Substitutions in a nanobody against a phage glutaredoxin

A methionine sits on a strand of the target, offering a flexible, oily side chain right beside a lysine. The target is GrxC, a glutaredoxin-related protein from an uncultured Caudovirales phage, and the binder is a nanobody. All structures and binding effects described here come from computer prediction, not from laboratory tests.

Target sequence: MIEVYGKDGCNYCTLAQKLLDEKKISYDYIKLGVDITSEEFKEKFPGQKTVPVIVAHGMKVGGYTELVDYIEETSGGYGEQQL

Starting nanobody: QVQLQESGGGLVQAGGSLRLSCAASGGTDSIEGMAWFRQAPGKAREFAAGIQFKNGSTDYEDSVKGRFTISRDNAKNTMYLQMNSLKPEDTAVYYCAANAPVYTDDDDGVGSRFYWGKGTQVTVSS

Backbone model:
Amino acid sequence: MIEVYGKDGCNYCTLAQKLLDEKKISYDYIKLGVDITSEEFKEKFPGQKTVPVIVAHGMKVGGYTELVDYIEETSGGYGEQQL
Amino acid sequence: QVQLQESGGGLVQAGGSLRLSCAASGGTDSIEGMAWFRQAPGKAREFAAGIQFKNGSTDYEDSVKGRFTISRDNAKNTMYLQMNSLKPEDTAVYYCAANAPVYTDDDDGVGSRFYWGKGTQVTVSS
């Protein structure tokens, strides 16, 4: 289960969603100011100043760059068919 | 840099049990959670079980619920996976994973990093 915390007008939030869509990985998109307040977000992720924030199985993965790395480690490699 | 070392894998008959261990070293004070992933031949590396260090919360993939139990030693940065009622479908390389914050000096906030062990083979024969 992957969660993406983001907001409108965030280029890397869009890229994260596009990457997950391209890899056919299901995720929940959690929009700041709609699904969670900025105050709640800061409490959940102390010291976090940027979006997106990617969480996998309750574990913070990081932002877009870290999502790319996580997917590479977990997707089975070189175009291997997951069908 | 966090380093993870798995142990406890092996060959076991279906219905049997194994206990995996993952010892963390190197900068371990900041580990926020640990998990077991597994990779069967020709398949993706998939989440199996995880534990959050802050509150002890656990999560399990549906196919292992009720059979696998993840735990940690509070005095050590060591995580365990007790695997009971093993099935041939549980055959895989089991990888330990951990997440920890990465602090930058540019005040861009707190990053994160996902660390992986080298894996331990579990083979369940019928």

Numbering runs sequentially along each chain, without an antibody scheme. The target's Met59, Lys60 and Val61 form a strand that meets the binder's CDR3 loop, while the binder's framework lies against the target's His57 and its helix residues Tyr70, Glu73 and Thr74. Each step makes substitutions in the binder and compares the result with the parent sequence, the best design so far.

We begin with G33D, D108E, V110A and G111P. The binder's Val110 rests on the target's Gly47, their backbones hydrogen bonded, while Gly33, Asp108 and Gly111 only graze the target. The predicted call is reduced binding. No reliable pose emerges, perhaps because alanine covers less surface and proline restricts the loop.

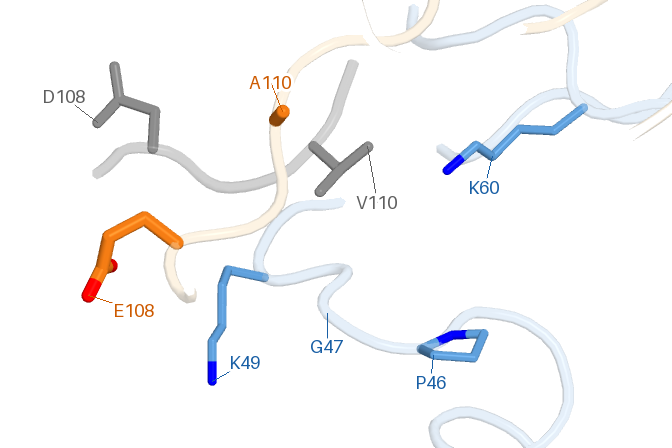
V110A and D108E near the target's Gly47, Lys49 and Lys60, with old side chains gray, new ones orange and target residues blue. The close-ups each come from a single predicted structure, whose polar contacts are dashed; the text goes by what most predictions agree on, which may be fewer bonds.

Next come D59A, A98P, N99R and F114W. The binder's Asp59 and Ala98 make marginal contacts. Its Asn99 lies on the target's Met59 and hydrogen bonds to the Lys60 backbone, and its Phe114 covers the target's Met59, Val61 and Tyr70. The variant is modelled as a severely compromised binder. Its placement is uncertain, and two enlarged side chains may crowd the strand.

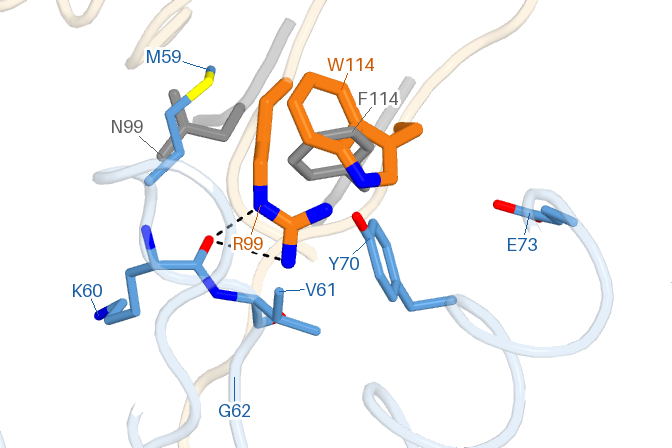
F114W and N99R beside the target's Met59, Lys60, Val61 and Tyr70.

D59Q, V110P and F114G again alter the binder's contacts with the target's His57, Gly47 and hydrophobic patch around Val61. Relative to the parent sequence, the predicted interaction is much weaker. There is no dependable pose. Glycine leaves the patch uncovered and proline lacks a backbone NH, so either could contribute.

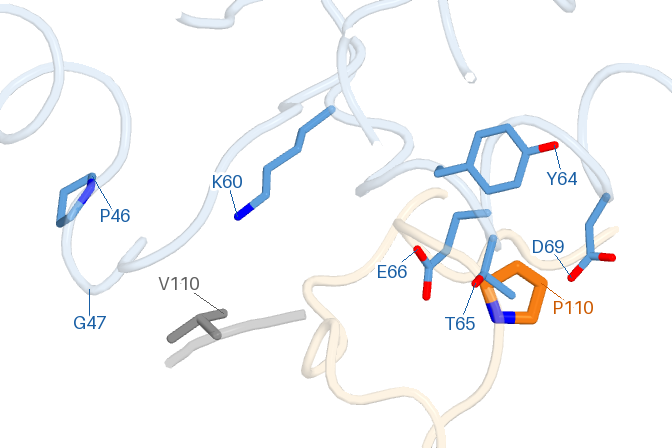
V110P laid onto the parent's pose, near the target's Pro46, Gly47 and Lys60.

The following step combines E32W, G33Q and A35K in CDR1 with D59N in CDR2. Of these binder residues, only Ala35 sits firmly against the target, at Met59. Introducing them is expected to lower binding sharply. The model cannot place the variant, plausibly because a long, charged lysine suits that tight, nonpolar spot poorly.

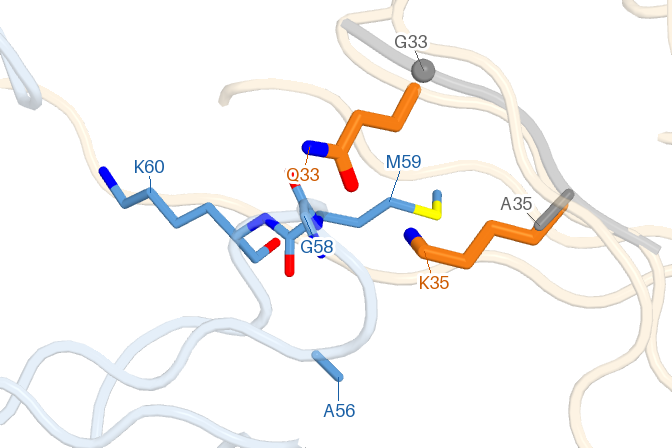
A35K and G33Q laid onto the parent's pose, by the target's Gly58, Met59 and Lys60.

Now take G33D, N99F, D108T and S112G. The binder's Asn99 and Ser112 both hydrogen bond to the target's Lys60 backbone, while the other two residues are peripheral. The prediction is a large loss of binding. No pose is trustworthy, and neither phenylalanine nor glycine has a side chain able to supply those bonds.

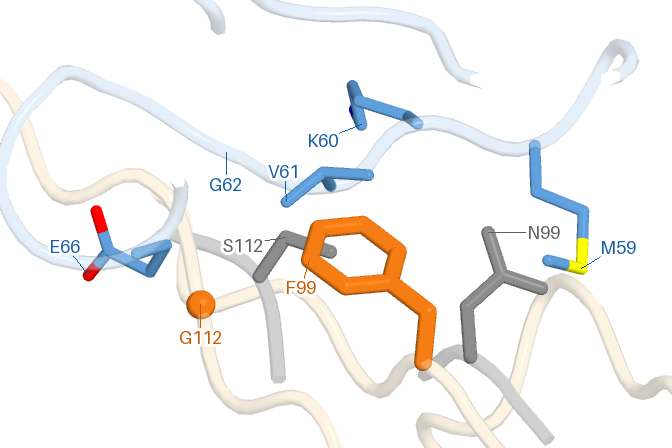
N99F and S112G alongside the target's Met59, Lys60 and Val61.

A98I, D108T, V110D and R113N replace the binder's Val110, on the target's Gly47, and three residues that brush the target's Met59, Lys49 and Val61. This variant behaves as a far poorer binder in the model. Its pose is unresolved. Putting a charge in place of a nonpolar contact is one possible cost.

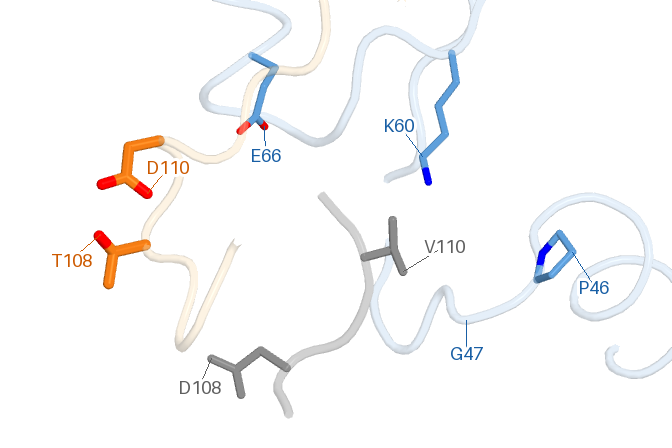
V110D and D108T laid onto the parent's pose, near the target's Gly47, Lys60 and Glu66.

Consider G56D, S112A and F114M. The binder's Gly56 has no steady contact, Ser112 touches and hydrogen bonds to the target's Lys60, and Phe114 covers the hydrophobic patch. Against the parent sequence, the predicted interaction is stronger, and all three substitutions are carried forward. The binder's Ala112 still leans on the lysine without the hydrogen bond, Met114 reaches the same target residues as the phenylalanine, and Asp56 stays clear. Flexible methionine may fit the patch better than a rigid ring, although no substitution is tested alone.

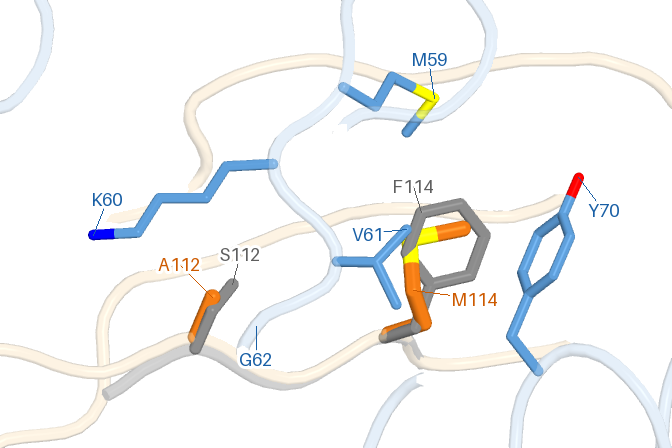
F114M and S112A against the target's Met59, Lys60, Val61 and Tyr70.

Q52I, D105P and D108G change the binder's Gln52, which skims the target's Gly58, its Asp105, which has no steady partner, and its Asp108, which skims the target's Lys49. Introducing them lowers predicted binding greatly. No credible pose is found. So few contacts cannot explain this, though proline might reshape CDR3.

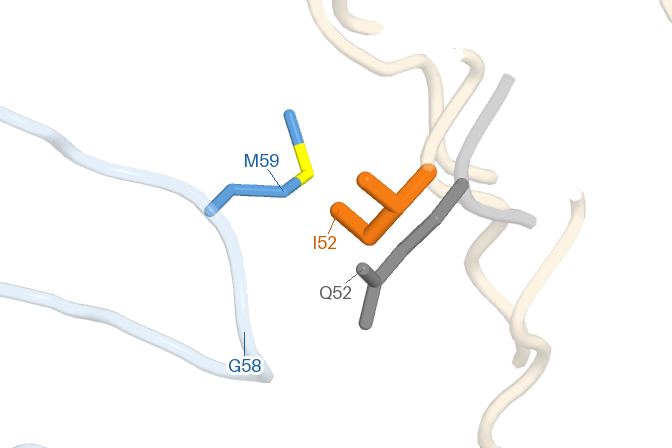
Q52I next to the target's Gly58 and Met59.

D107P, G109T and G111K all fall in CDR3, where the old residues lightly touch the target's Gly47, Lys49 and Lys60. The computed call is greatly reduced binding. The complex is poorly defined. Glycine permits backbone angles that other residues resist, so the loop may have lost a shape it needs.

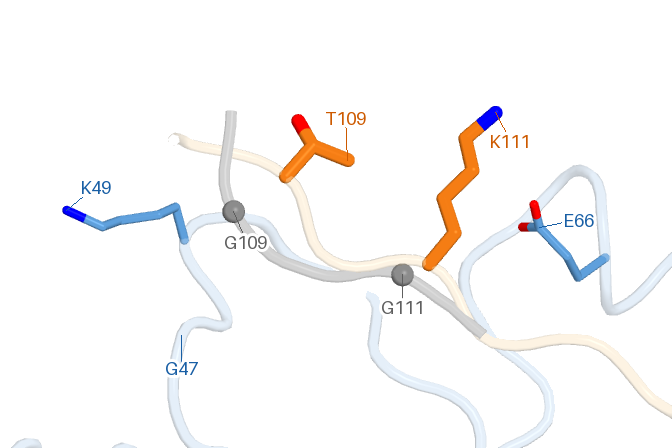
G109T and G111K near the target's Gly47, Lys49 and Glu66.

In the step with A97T, G111E and M114L, the binder's Ala97 and Gly111 graze the target's Met59 and Lys60, and Met114 covers the hydrophobic patch. The variant is predicted to be a badly impaired binder. It has no settled pose. Leucine preserves hydrophobicity, so its branched shape or the other two substitutions may be responsible.

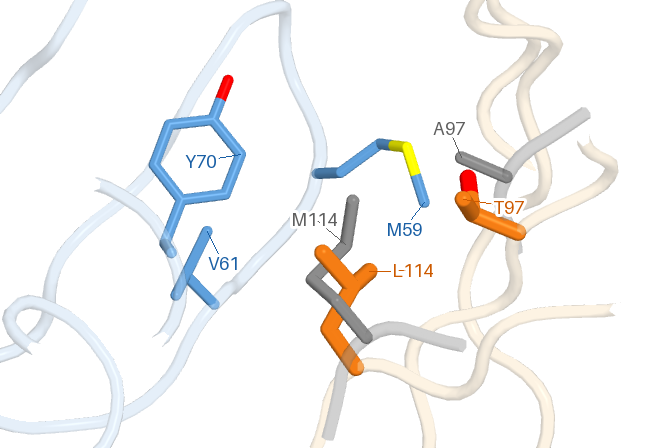
M114L and A97T by the target's Met59, Val61 and Tyr70.

N99V, D108N, G109R and A112L alter the binder's Asn99 and Ala112, both against the target's strand, and two residues near the target's Lys49. Compared with the parent sequence, the modelled interaction is far weaker. The binder cannot be placed reliably. Valine gives up the side-chain hydrogen bond, and leucine may be too large beside the target's Lys60.

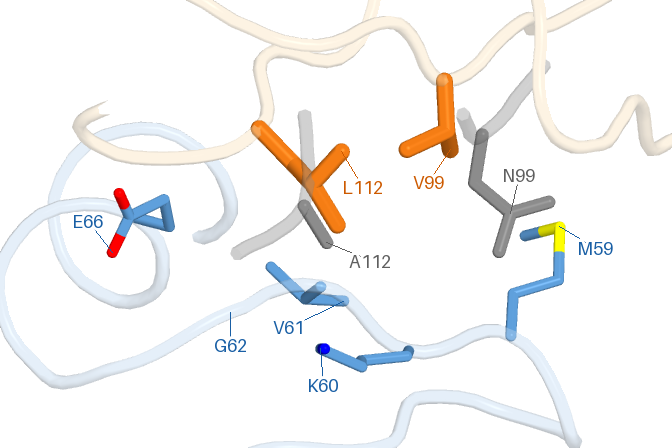
A112L and N99V along the target's Met59, Lys60 and Val61.

With N99D, G109Y and V110L, we revisit the binder's Asn99 on the strand and its Gly109 and Val110 by the target's Gly47. These substitutions are expected to lower binding. The binder's Asp99 keeps the asparagine's contacts and Tyr109 settles on the target's Gly47 and Gln48, but Leu110 loses steady contact. The binder also gains a salt bridge from Glu32 to the target's Lys60 and a contact from Phe37 to the target's His57. These gains apparently fail to repay the lost backbone hydrogen bond to Gly47.

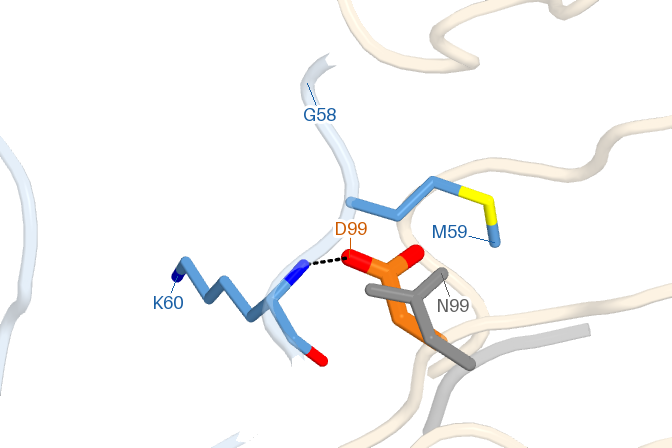
N99D beside the target's Gly58, Met59 and Lys60.

A97L, A112Q and M114I replace binder residues that respectively graze the target's Met59, lean on its Lys60 and cover its hydrophobic patch. The prediction is a steep fall in binding. No convincing pose results. Two alanines grow and methionine gives way to a branched residue, which suggests crowding.

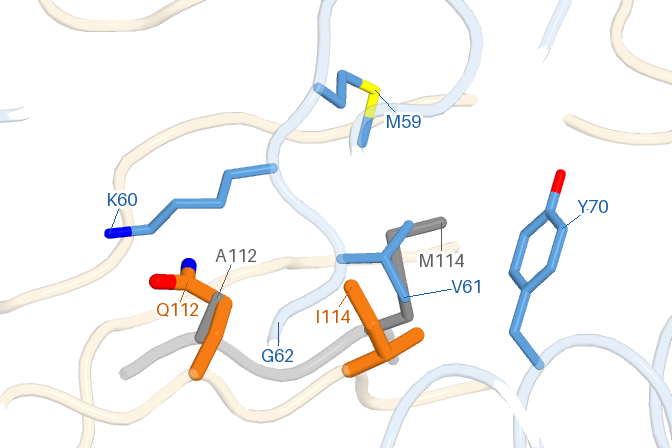
A112Q and M114I facing the target's Met59, Lys60, Val61 and Tyr70.

A35W, A98R, N99Y and G109L change three binder residues around the target's Met59, plus the glycine near its Gly47. The variant is computed to be a much worse binder. Its position is indeterminate, probably because there is too little room for so much bulk around the methionine.

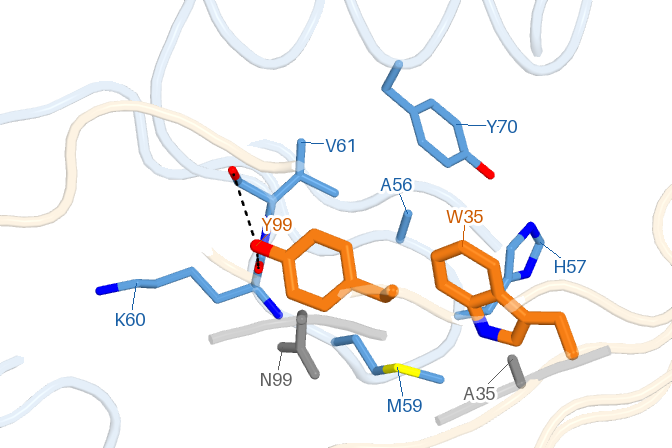
N99Y and A35W around the target's His57, Met59 and Lys60.

Another step joins Q52I, N55D, P101A and A112S. The binder's Gln52 skims the target's Gly58, Ala112 leans on the target's Lys60, and the other two lack steady contacts. Relative to the parent sequence, the predicted interaction is weaker. The binder's Ile52 now rests on the target's Gly58 and Met59, and Ser112 regains its hydrogen bond, but Met114 loses contact with that methionine. The restored bond may come at the price of hydrophobic packing.

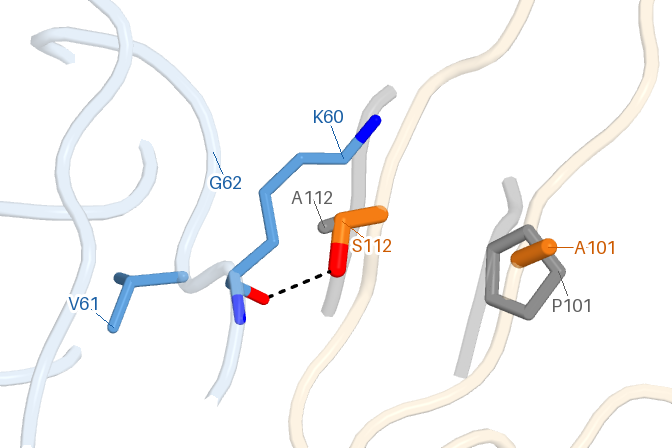
A112S and P101A, with the target's Lys60, Val61 and Gly62.

G109D, V110T and A112S affect the binder's contacts with the target's Gly47, Lys49 and Lys60. Introducing them is predicted to lower binding markedly. The pose is unreliable. Threonine has nearly the shape of valine, so its polarity or the loss of the adjacent glycine may matter.

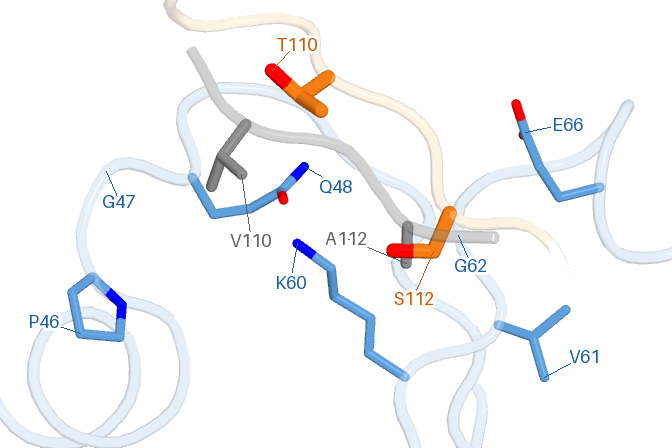
V110T and A112S near the target's Gly47, Gln48 and Lys60.

Now consider Q52I, T58I, P101A and D108G. The binder's Gln52 and Asp108 brush the target's Gly58 and Lys49, while Thr58 and Pro101 have no steady contacts. The predicted call is enhanced binding, and all four substitutions enter the parent sequence. The binder's Ile52 lies on the target's Gly58 and Met59, Gly108 skims the target loop from Gly47 to Lys49, and Ile58 and Ala101 stay clear. The binder's Phe37 also reaches Met59, its Arg45 presses against the target's Glu73, and its Val110 adds a hydrogen bond involving backbone with the target's Lys60.

Fuller burial of the methionine is a plausible reason. Yet Q52I also appears in two losing variants, so it cannot take the credit alone. One of those shares D108G as well, which casts suspicion on its remaining substitution, D105P, without proving the case.

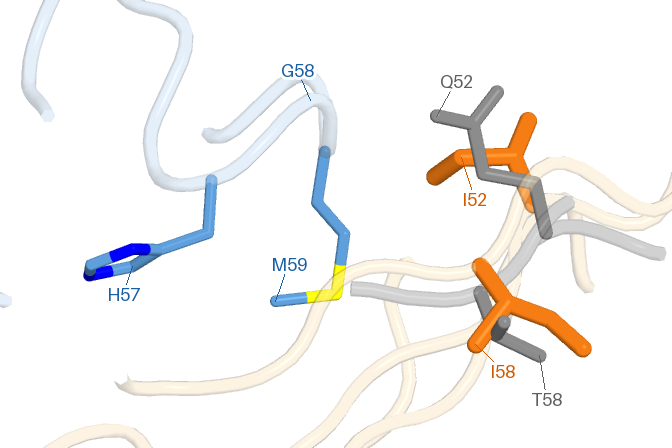
Q52I and T58I near the target's His57, Gly58 and Met59.

G108I, G109L, V110F and R113E replace the binder's Val110, now bonded to the target's Gly47 and Lys60, and three lightly touching neighbors. The model treats this variant as a heavily compromised binder. No firm pose remains, and three bulky residues in a row may prevent the loop from turning as before.

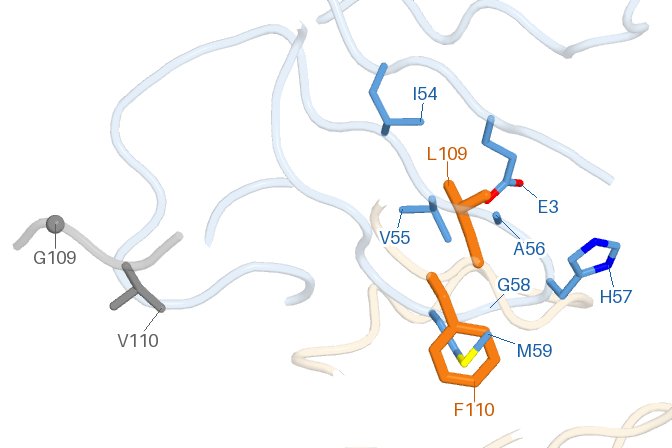
V110F and G109L laid onto the parent's pose, with the target's His57, Gly58 and Met59.

I52P, G108D, G111A and R113K change the binder's Ile52, on the target's Gly58 and Met59, and three CDR3 residues with faint contacts. Against the parent sequence, the predicted interaction is much weaker. The binder's Pro52 only grazes Gly58, while the CDR3 replacements still touch lightly. Its Phe37 leaves the target's Met59, and its Val110 loses the bond to the target's Lys60. Uncovering the methionine and shifting the loop probably both contribute.

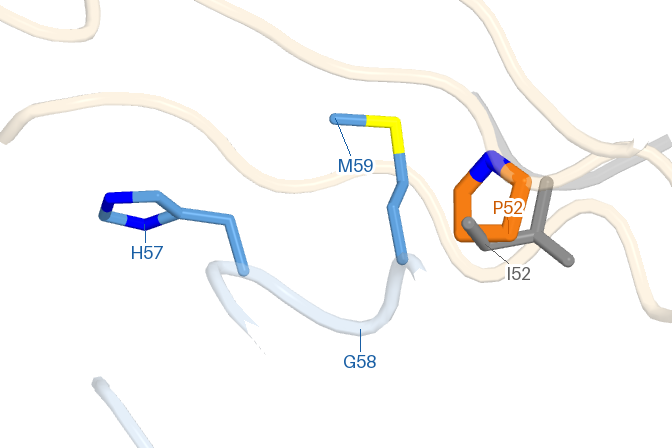
I52P beside the target's His57, Gly58 and Met59.

The best design overall carries Q52I, G56D, T58I, P101A, D108G, S112A and F114M. It is predicted to bind far better than the starting nanobody, with a confidently modelled interface.

Final nanobody: QVQLQESGGGLVQAGGSLRLSCAASGGTDSIEGMAWFRQAPGKAREFAAGIIFKNDSIDYEDSVKGRFTISRDNAKNTMYLQMNSLKPEDTAVYYCAANAAVYTDDDGGVGARMYWGKGTQVTVSS

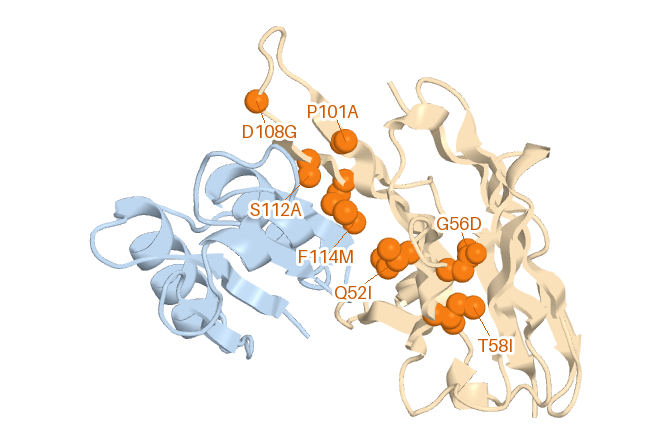
The whole final complex, with the target pale blue, the binder pale orange and side chains that differ from the start as orange spheres.

The predictions favor a close, mostly nonpolar enclosure of the target's Met59, formed by the binder's small Ala35, aromatic Phe37, aliphatic Ile52 and flexible Met114, which also covers the target's Val61. Beside the target's Lys60, they favor a compact polar residue such as asparagine at binder position 99, to bond with the backbone, and alanine at 112. The binder's Val110 holds the target's Gly47, with glycines on either side. The framework completes the interface, with the binder's Phe47 on the target's His57, Phe37 and Trp116 on its helix, and Arg45 in a salt bridge with its Glu73, though these binder residues are never varied.

Since substitutions always come in groups, the warnings are inferences. The predictions disfavor bulk at binder positions 35, 97 to 99 and 112, branched or larger residues at 114, new prolines in CDR3, and every tested replacement of the binder's Gly109, Val110 or Gly111.